# Mutations in a minibinder against a pentapeptide repeat protein

The target was a pentapeptide repeat-containing protein from Nostocales.

Target sequence: MNVEEFFSRLNAGETNFTDIDLRGACLIRSGLRDINLSGSDLRNADLTDVDLARVNLMGANLSGAILLNANLEYAIFIGADLSGADLDGTNFENADLSNANLRNAIIGNLRDAILCNTILPNGRISNDGCGRG

Starting binder sequence: QFVLTPKELDYKNRMVAMHKKLHSYILNGEIIPESDLKKGEKLLKEAREKLDEKEKKDLKAYIDHFSKGLAKAIEVKAQQ

Backbone model:
């Protein structure tokens, strides 16, 4: 799916964008909250200043993506590949990063994110979110 | 839908690539090459001098984060 088609469908009120190809897409300053992008390929996409609150990115590939200043509160990243992504300035409050890969990612902090079997930027695994039970 | 001009895209790509490179040195505990710091400083100076005010506004997030990453890399290099 190309970017023009994506925005056309989004503006028509569609919310289901599972398993789509948006590699290298420029999505800067878009409102994408509450949509389903699970399984989608977003490698090297530019999501700077994007509102992705409550987005479903389960199993998505965001390797090398740019998410500067993105709002990711309550976003679902279960099993997502965020390796090498630039996540500086992001809001991760209550985002679920269980089984996500953050190896080599640029990240200011992960405060209030759910971490369970999560590969951190240095390659270490965090279980902060799954250790309680 | 926001679209960067070819000039803006060139500067964005160059700043993003340099920032990732400097970050990798820091994350892996590697010695930061002085030549890469000089390239980063030159790129930031070039962006500040050659981009007009609209272009700087379009690229504000990238410039701000690149500047911060470069300052951190300079600080880390001084301690090596």
């Amino acid at each position: 799916m190309n970017v023009e088609e994506f925005f056309s469908r989004l503006n028509a009120g569609e919310t289901n964008f599972t398993d789509i190809d948006l590699r290298g897409a420029c999505l800067i300053r878009s409102g994408l909250r509450d949509i389903n992008l699970s399984g989608s390929d977003l490698r090297n996409a530019d999501l700077t200043d994007v509102d992705l609150a409550r987005v479903n990115l389960m199993g998505a590939n965001l390797s090398g993506a740019i998410l500067l200043n993105a709002n990711l509160e309550y976003a679902i990243f279960i099993g997502a590949d965020l390796s090498g992504a630039d996540l500086d300035g992001t809001n991760f409050e209550n985002a679920d990063l269980s089984n996500a890969n953050l190896r080599n990612a640029i990240i200011g902090n992960l405060r209030d994110a759910i971490l369970c079997n999560t590969i951190l930027p240095n390659g270490r695994i965090s279980n902060d979110g799954c250790g309680r039970g | 839908q926001f679209v960067l001009t070819p000039k803006e895209l060139d500067y964005k790509n160059r700043m993003v690539a340099m920032h990732k490179k400097l970050h990798s040195y820091i994350l892996n505990g590697e010695i930061i090459p002085e030549s890469d710091l000089k390239k980063g400083e030159k790129l930031l100076k070039e962006a500040r001098e050659k981009l007009d005010e609209k272009e700087k506004k379009d690229l504000k997030a990238y410039i701000d984060h690149f500047s911060k990453g470069l300052a951190k890399a300079i600080e880390v290099k001084a301690q090596q």

All structures and binding outcomes described here were computed predictions, not measurements.

## Lys12 to Phe, His23 to Arg, Tyr62 to Ala

In the starting binder, the initial reference, Lys12 and His23 of helix 1 contacted target Asp46 and Ala105/Ile106, respectively. Tyr62 of helix 3 hydrogen-bonded to target Asp46 and Thr48. Predicted affinity fell sharply on mutation. No reliable pose emerged, perhaps because Asp46 lost both polar partners.

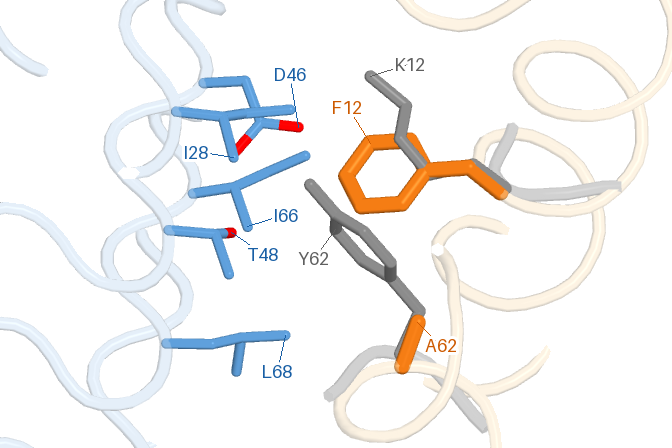
Tyr62 to Ala and Lys12 to Phe overlaid on the reference pose near target Asp46 and Thr48, with old side chains gray, new ones orange and target residues blue. Dashes in these pictures mark polar contacts in a single prediction; the description keeps to bonds found in a majority of the models.

## Lys20 to Ile, Leu27 to Arg, Tyr62 to Arg

On helix 1, Lys20 bonded to the backbone of target Gly64, and Leu27 lay against target Asn104, Pro121 and Asn122. Mutating both along with Tyr62 greatly hurt modelled binding. The complex was poorly defined; flexible arginine may have been a poor substitute for tyrosine's flat ring.

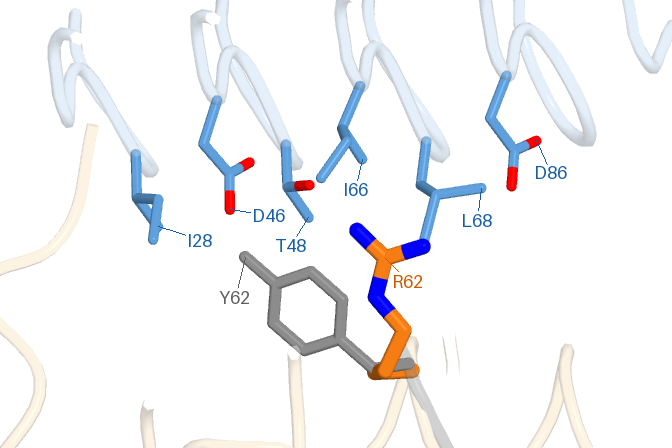
Tyr62 to Arg overlaid on the reference pose near target Asp46, Thr48 and Leu68.

## Val16 to Glu, Lys20 to Leu, His65 to Tyr

Val16, a turn from Lys20, touched target Ile66, while His65 of helix 3 hydrogen-bonded to target Asn69 and Asp88. Grafting these mutations onto the reference greatly loosened its predicted grip. No dependable pose remained, and a carboxylate facing hydrophobic Ile66 was one plausible cost.

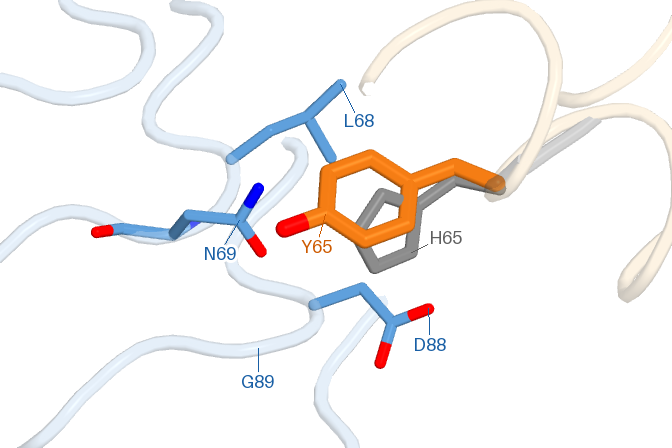
His65 to Tyr overlaid on the reference pose near target Asn69 and Asp88.

## Leu4 to Tyr, Tyr62 to Phe

Leu4, in the binder's N-terminal loop, rested on target Ile28, and Tyr62 bonded to target Asp46 and Thr48. The computed interaction suffered badly. Tyr4 reached target Cys26 and Asp46, while Phe62 still packed but made no hydrogen bonds. The missing hydroxyl probably mattered, though neither mutation was tested alone.

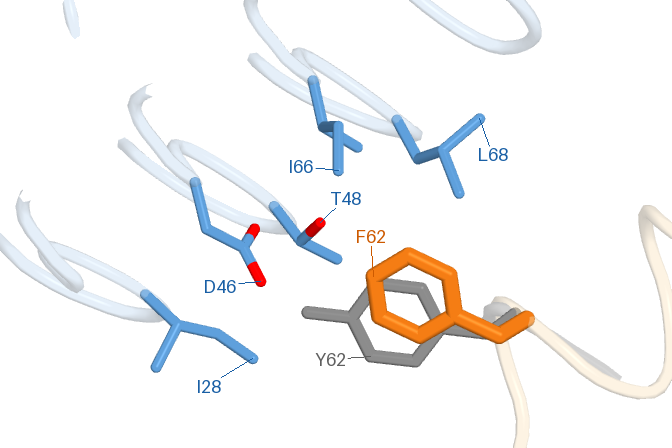
Tyr62 to Phe beside target Asp46, Thr48 and Leu68.

## His65 to Ser, Lys68 to His

Both helix 3 residues engaged target Asp88, Lys68 through a salt bridge. Given these mutations, the binder was expected to bind far worse. It could not be placed reliably, possibly because serine was too short to replace histidine's packing and hydrogen bonds.

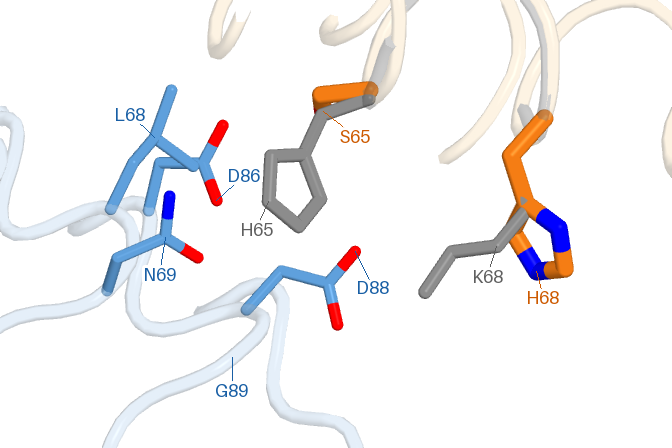
His65 to Ser and Lys68 to His overlaid on the reference pose near target Asn69 and Asp88.

## Phe2 to Gly, Val16 to Lys, Tyr62 to Phe

Loop residue Phe2 covered target Ile28 and Arg29, while Val16 met target Ile66 and Tyr62 met target Asp46 and Thr48. According to the prediction, this mutant bound far worse than the reference. Its pose was uncertain, plausibly reflecting the loss of both hydrophobic packing and the tyrosine hydroxyl.

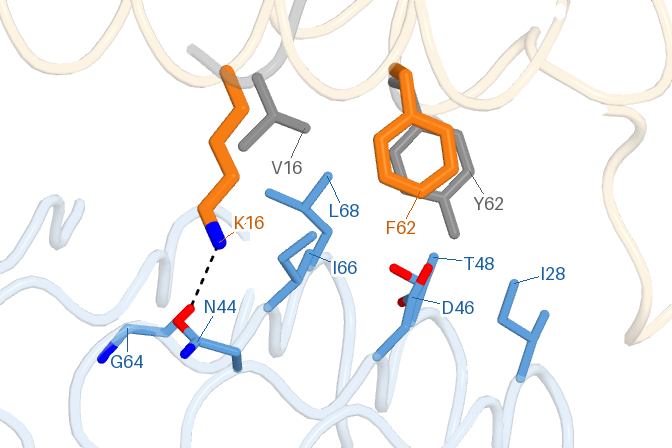
Tyr62 to Phe and Val16 to Lys near target Asp46, Thr48 and Ile66.

## Leu4 to Asp, Leu27 to His, Ala61 to Leu

The binder's two leucines lay on target Ile28 and around target Pro121, while Ala61 of helix 3 grazed the surface near target Thr48. Predicted affinity dropped steeply. No clear pose survived; making both leucine contacts polar may have been costly, as may the added bulk at position 61.

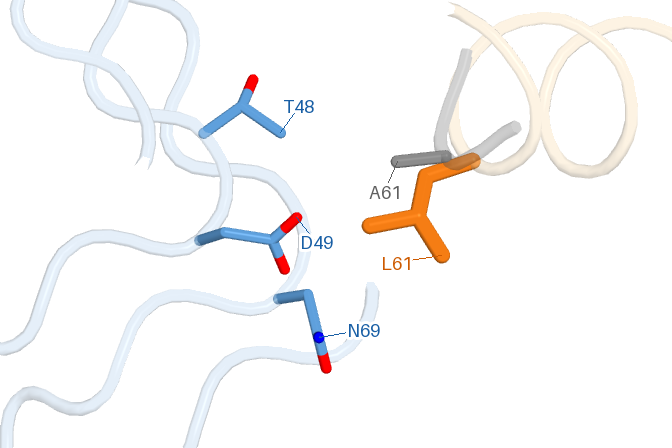
Ala61 to Leu near target Thr48, Asp49 and Asn69.

## Lys12 to Asn, His19 to Trp

Lys12 formed a salt bridge with target Asp46, and His19, further along helix 1, touched target Ile106. The mutations severely hurt computed binding. The arrangement was unresolved, leaving the lost charge and the larger ring as possible causes.

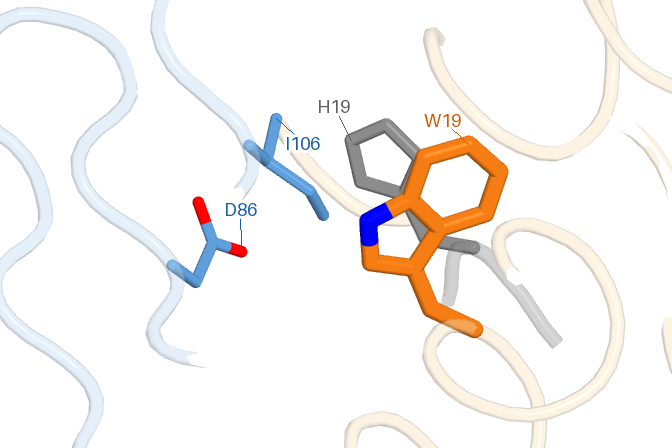
His19 to Trp near target Asp86 and Ile106.

## Leu27 to Phe, His65 to Lys, Lys68 to His

Leu27 sat by target Pro121, His65 bonded to target Asn69 and Asp88, and Lys68 paired with Asp88. These substitutions greatly weakened the reference's predicted hold. Lys65 took over the salt bridge but missed Asn69, while Phe27 and His68 made little contact. One ion pair apparently could not cover those losses.

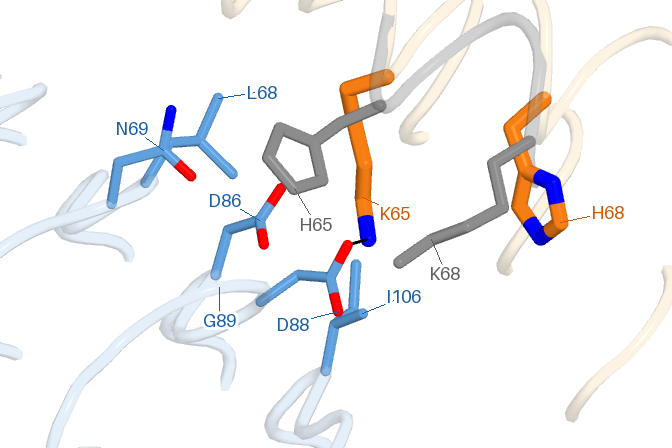
His65 to Lys and Lys68 to His near target Asn69 and Asp88.

## Gln1 to Ile, Phe2 to Asp, His23 to Asn

Gln1 touched target Phe7, Phe2 lay on target Ile28 and Arg29, and His23 bonded to the backbone of target Ala105. The modelled interaction suffered. Ile1 still met Phe7 and Asp2 gained a salt bridge to Arg29, but Asn23 lacked the backbone bond, a loss that may have outweighed the gain.

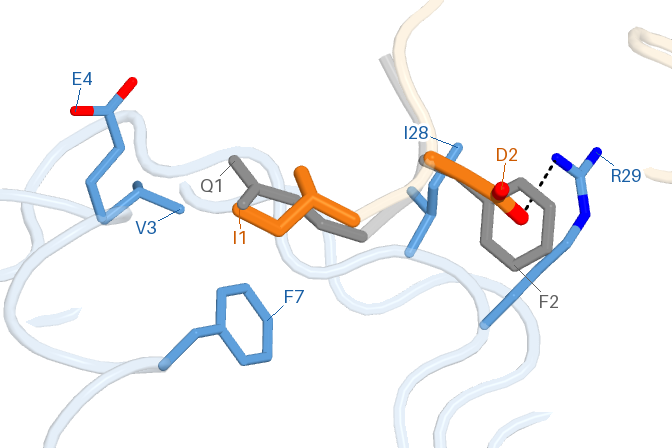
Phe2 to Asp and Gln1 to Ile near target Phe7, Ile28 and Arg29.

## Phe2 to Ser, His65 to Trp, Lys68 to Arg

Phe2 contacted target Ile28 and Arg29, while His65 and Lys68 converged on target Asp88. With these mutations, the binder was expected to bind much worse. It found no convincing pose. Although arginine preserved the charge, tryptophan probably could not reproduce histidine's hydrogen-bonding geometry.

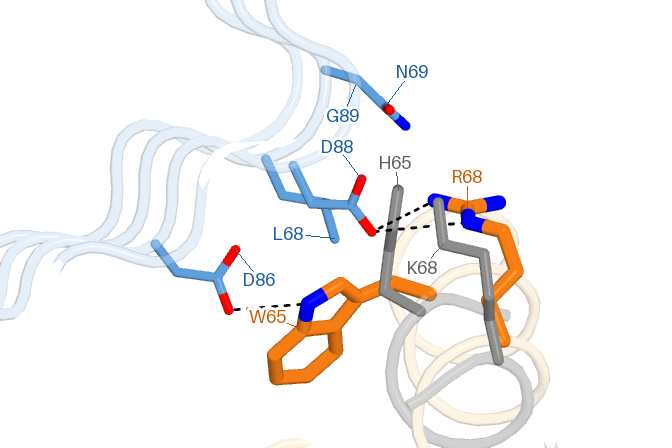
His65 to Trp and Lys68 to Arg near target Leu68, Asn69 and Asp88.

## Leu4 to Phe, Gly69 to Ala

Leu4 touched only target Ile28, and Gly69 of helix 3 had no lasting target contact. By the prediction, this mutant bound better than the reference, and it became the new reference.

Phe4 spanned target Cys26 and Ile28, and binder His65 gained packing against target Asn69, although Phe2 left target Arg29. The broader ring may have covered the hydrophobic patch better, and alanine may have steadied the helix; their contributions were not separated.

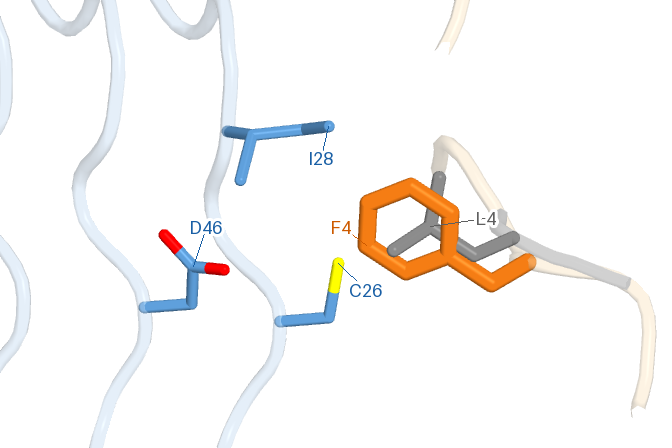
Leu4 to Phe beside target Cys26 and Ile28.

## Phe4 to Ile, His23 to Leu, Asp58 to Gln

Phe4 covered target Cys26 and Ile28, His23 bonded to target Ala105, and the backbone of Asp58 in helix 3 bonded to target Arg29. Predicted affinity went far down. Gln58 added a bond to Arg29, but Ile4 disengaged, Leu23 kept only its packing, and binder Leu27 left target Pro121 and Asn122. Both ends of the interface seemed to loosen.

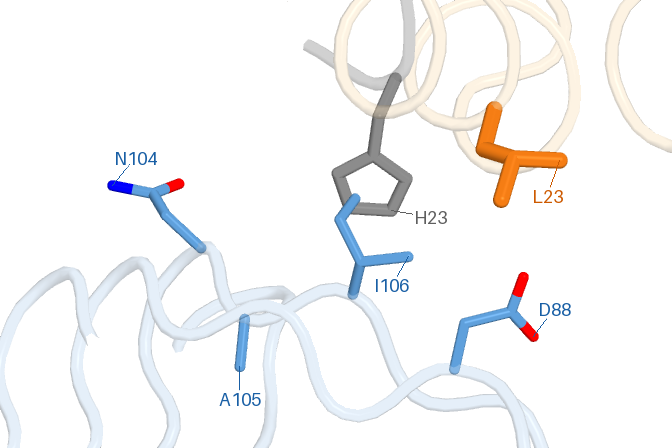
His23 to Leu near target Asn104, Ala105 and Ile106.

## Leu27 to Phe, Lys57 to Met, Tyr62 to Phe

Leu27 rested on target Pro121 and Asn122, Lys57 of helix 3 brushed target Arg29, and Tyr62 bonded to target Asp46 and Thr48. The mutations badly hurt modelled binding. No trustworthy pose resulted, again consistent with a need for the tyrosine hydroxyl.

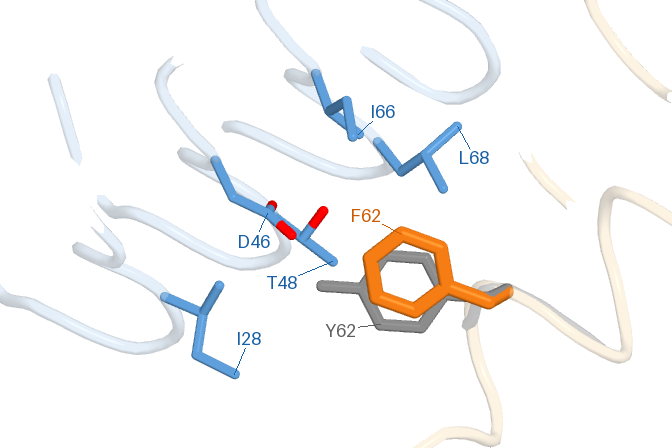
Tyr62 to Phe overlaid on the reference pose near target Asp46 and Thr48.

## Phe2 to Met, Val16 to Tyr, His19 to Tyr

These binder residues touched target Ile28, Ile66 and Ile106, respectively. Grafting in the mutations loosened the predicted grip. Both tyrosines hydrogen-bonded to target Asp86, but Met2 made only glancing contact, Phe4 left target Cys26, and His23 lost its backbone bond. The larger central residues may have displaced contacts on either side.

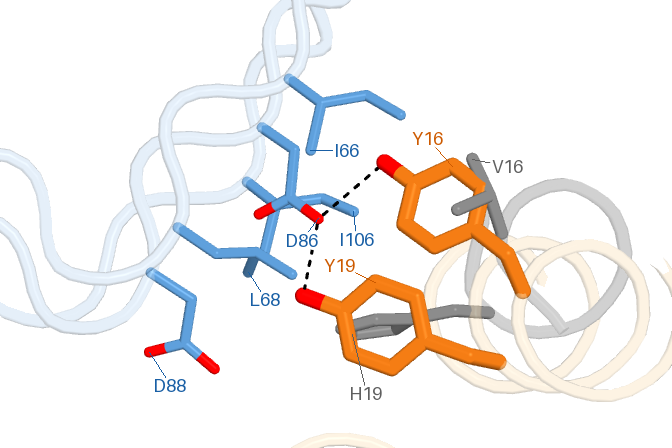
His19 to Tyr and Val16 to Tyr near target Ile66, Asp86 and Ile106.

## Phe2 to His, Lys12 to Val, Tyr62 to His

Phe2 lay on target Ile28, while Lys12 and Tyr62 shared target Asp46. The predicted interaction suffered heavily. The binder's placement was uncertain, perhaps because valine offered Asp46 no charge and histidine lacked tyrosine's reach.

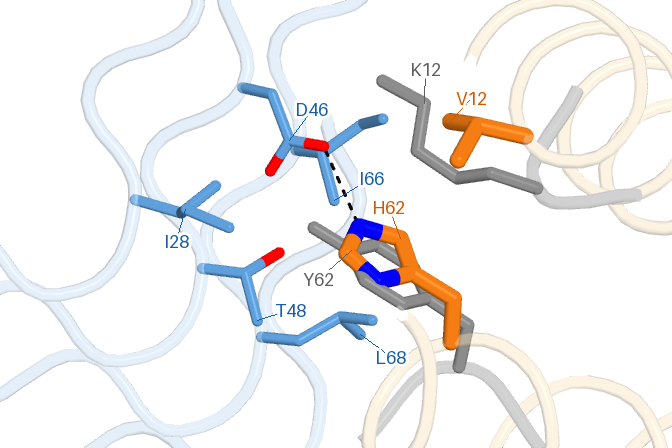
Tyr62 to His and Lys12 to Val near target Asp46 and Thr48.

## His23 to Ile, Leu59 to Phe

His23 contacted target Ala105 and Ile106, while Leu59 of helix 3 skimmed target Arg29. So altered, the binder was expected to bind far worse. Ile23 kept Ile106 but not the backbone bond, and Phe59 made no stable contact. Binder Leu27 again left target Pro121 and Asn122, suggesting that His23 helped seat that end of the helix.

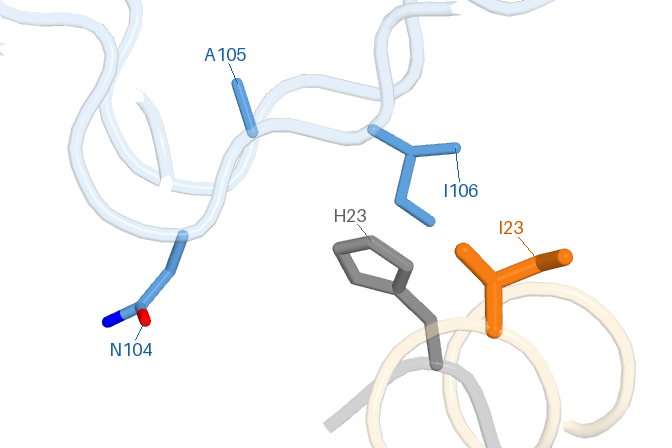
His23 to Ile near target Asn104, Ala105 and Ile106.

## Pro6 to Lys, Met18 to Leu, His19 to Lys

Of these helix 1 residues, only His19 steadily touched the target, at Ile106. According to the prediction, the mutant bound far better than the reference, and all three mutations were carried forward.

Lys19 kept Ile106 and formed salt bridges with target Asp86 and Asp88, although binder His65 gave up its bond to Asp88. A flexible cation probably suited this acidic pair beside a hydrophobic residue. Lys6 and Leu18 made no steady target contact but could have helped through the binder's fold.

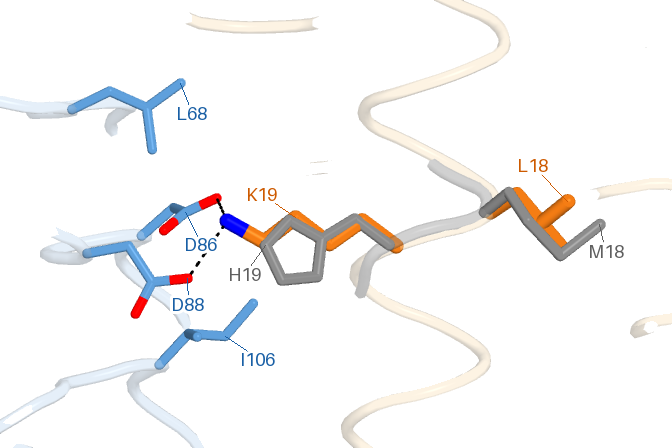
His19 to Lys and Met18 to Leu, with target Asp86, Asp88 and Ile106.

## Gln1 to Trp, Ala61 to Tyr, His65 to Leu

Gln1 touched target Val3 and Phe7, Ala61 lay lightly near target Thr48, and His65 hydrogen-bonded to target Asn69. Predicted affinity fell a long way, and the reference was retained. Trp1 and Tyr61 added contacts, including a Tyr61 bond to Asn69, while Leu65 kept only its packing. Losing histidine's polar ring may have mattered, but the contacts did not explain so large a fall.

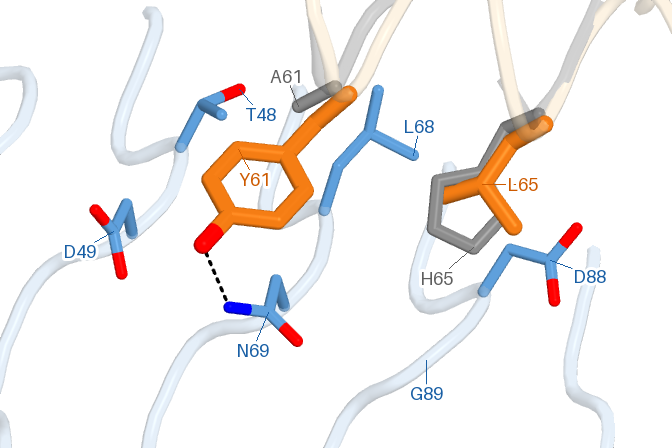
Ala61 to Tyr and His65 to Leu near target Thr48, Asn69 and Asp88.

## The resulting design and the target's preferences

The best design, predicted to bind far better than the start, carried Leu4 to Phe, Pro6 to Lys, Met18 to Leu, His19 to Lys and Gly69 to Ala.

Final binder sequence: QFVFTKKELDYKNRMVALKKKLHSYILNGEIIPESDLKKGEKLLKEAREKLDEKEKKDLKAYIDHFSKALAKAIEVKAQQ

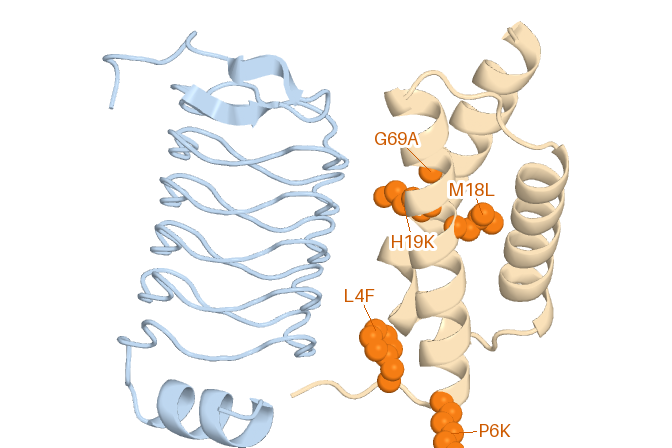
The final complex, with the target pale blue, the binder pale orange and side chains differing from the start as orange spheres.

The predictions favored lysines at binder positions 12 and 19, facing target Asp46 and the Asp86/Asp88 pair. They also favored rings that both packed and hydrogen-bonded: Tyr62 at target Asp46 and Thr48, His65 at target Leu68 and Asn69, and His23 along target Asn104 to Ile106. Hydrophobic binder residues lay around these, with Phe2 and Phe4 on target Ile28, Val16 on target Ile66 and Leu27 by target Pro121. Binder Lys20 and Asp58 added polar links to target Gly64 and Arg29.

The predictions disfavored mutants that removed the Tyr62 hydroxyl or the Lys12 charge, replaced His23 or His65, or put charges at the hydrophobic positions. Because mutations always came in groups, these preferences remained inferences. Added contacts seldom made up for disturbing established ones.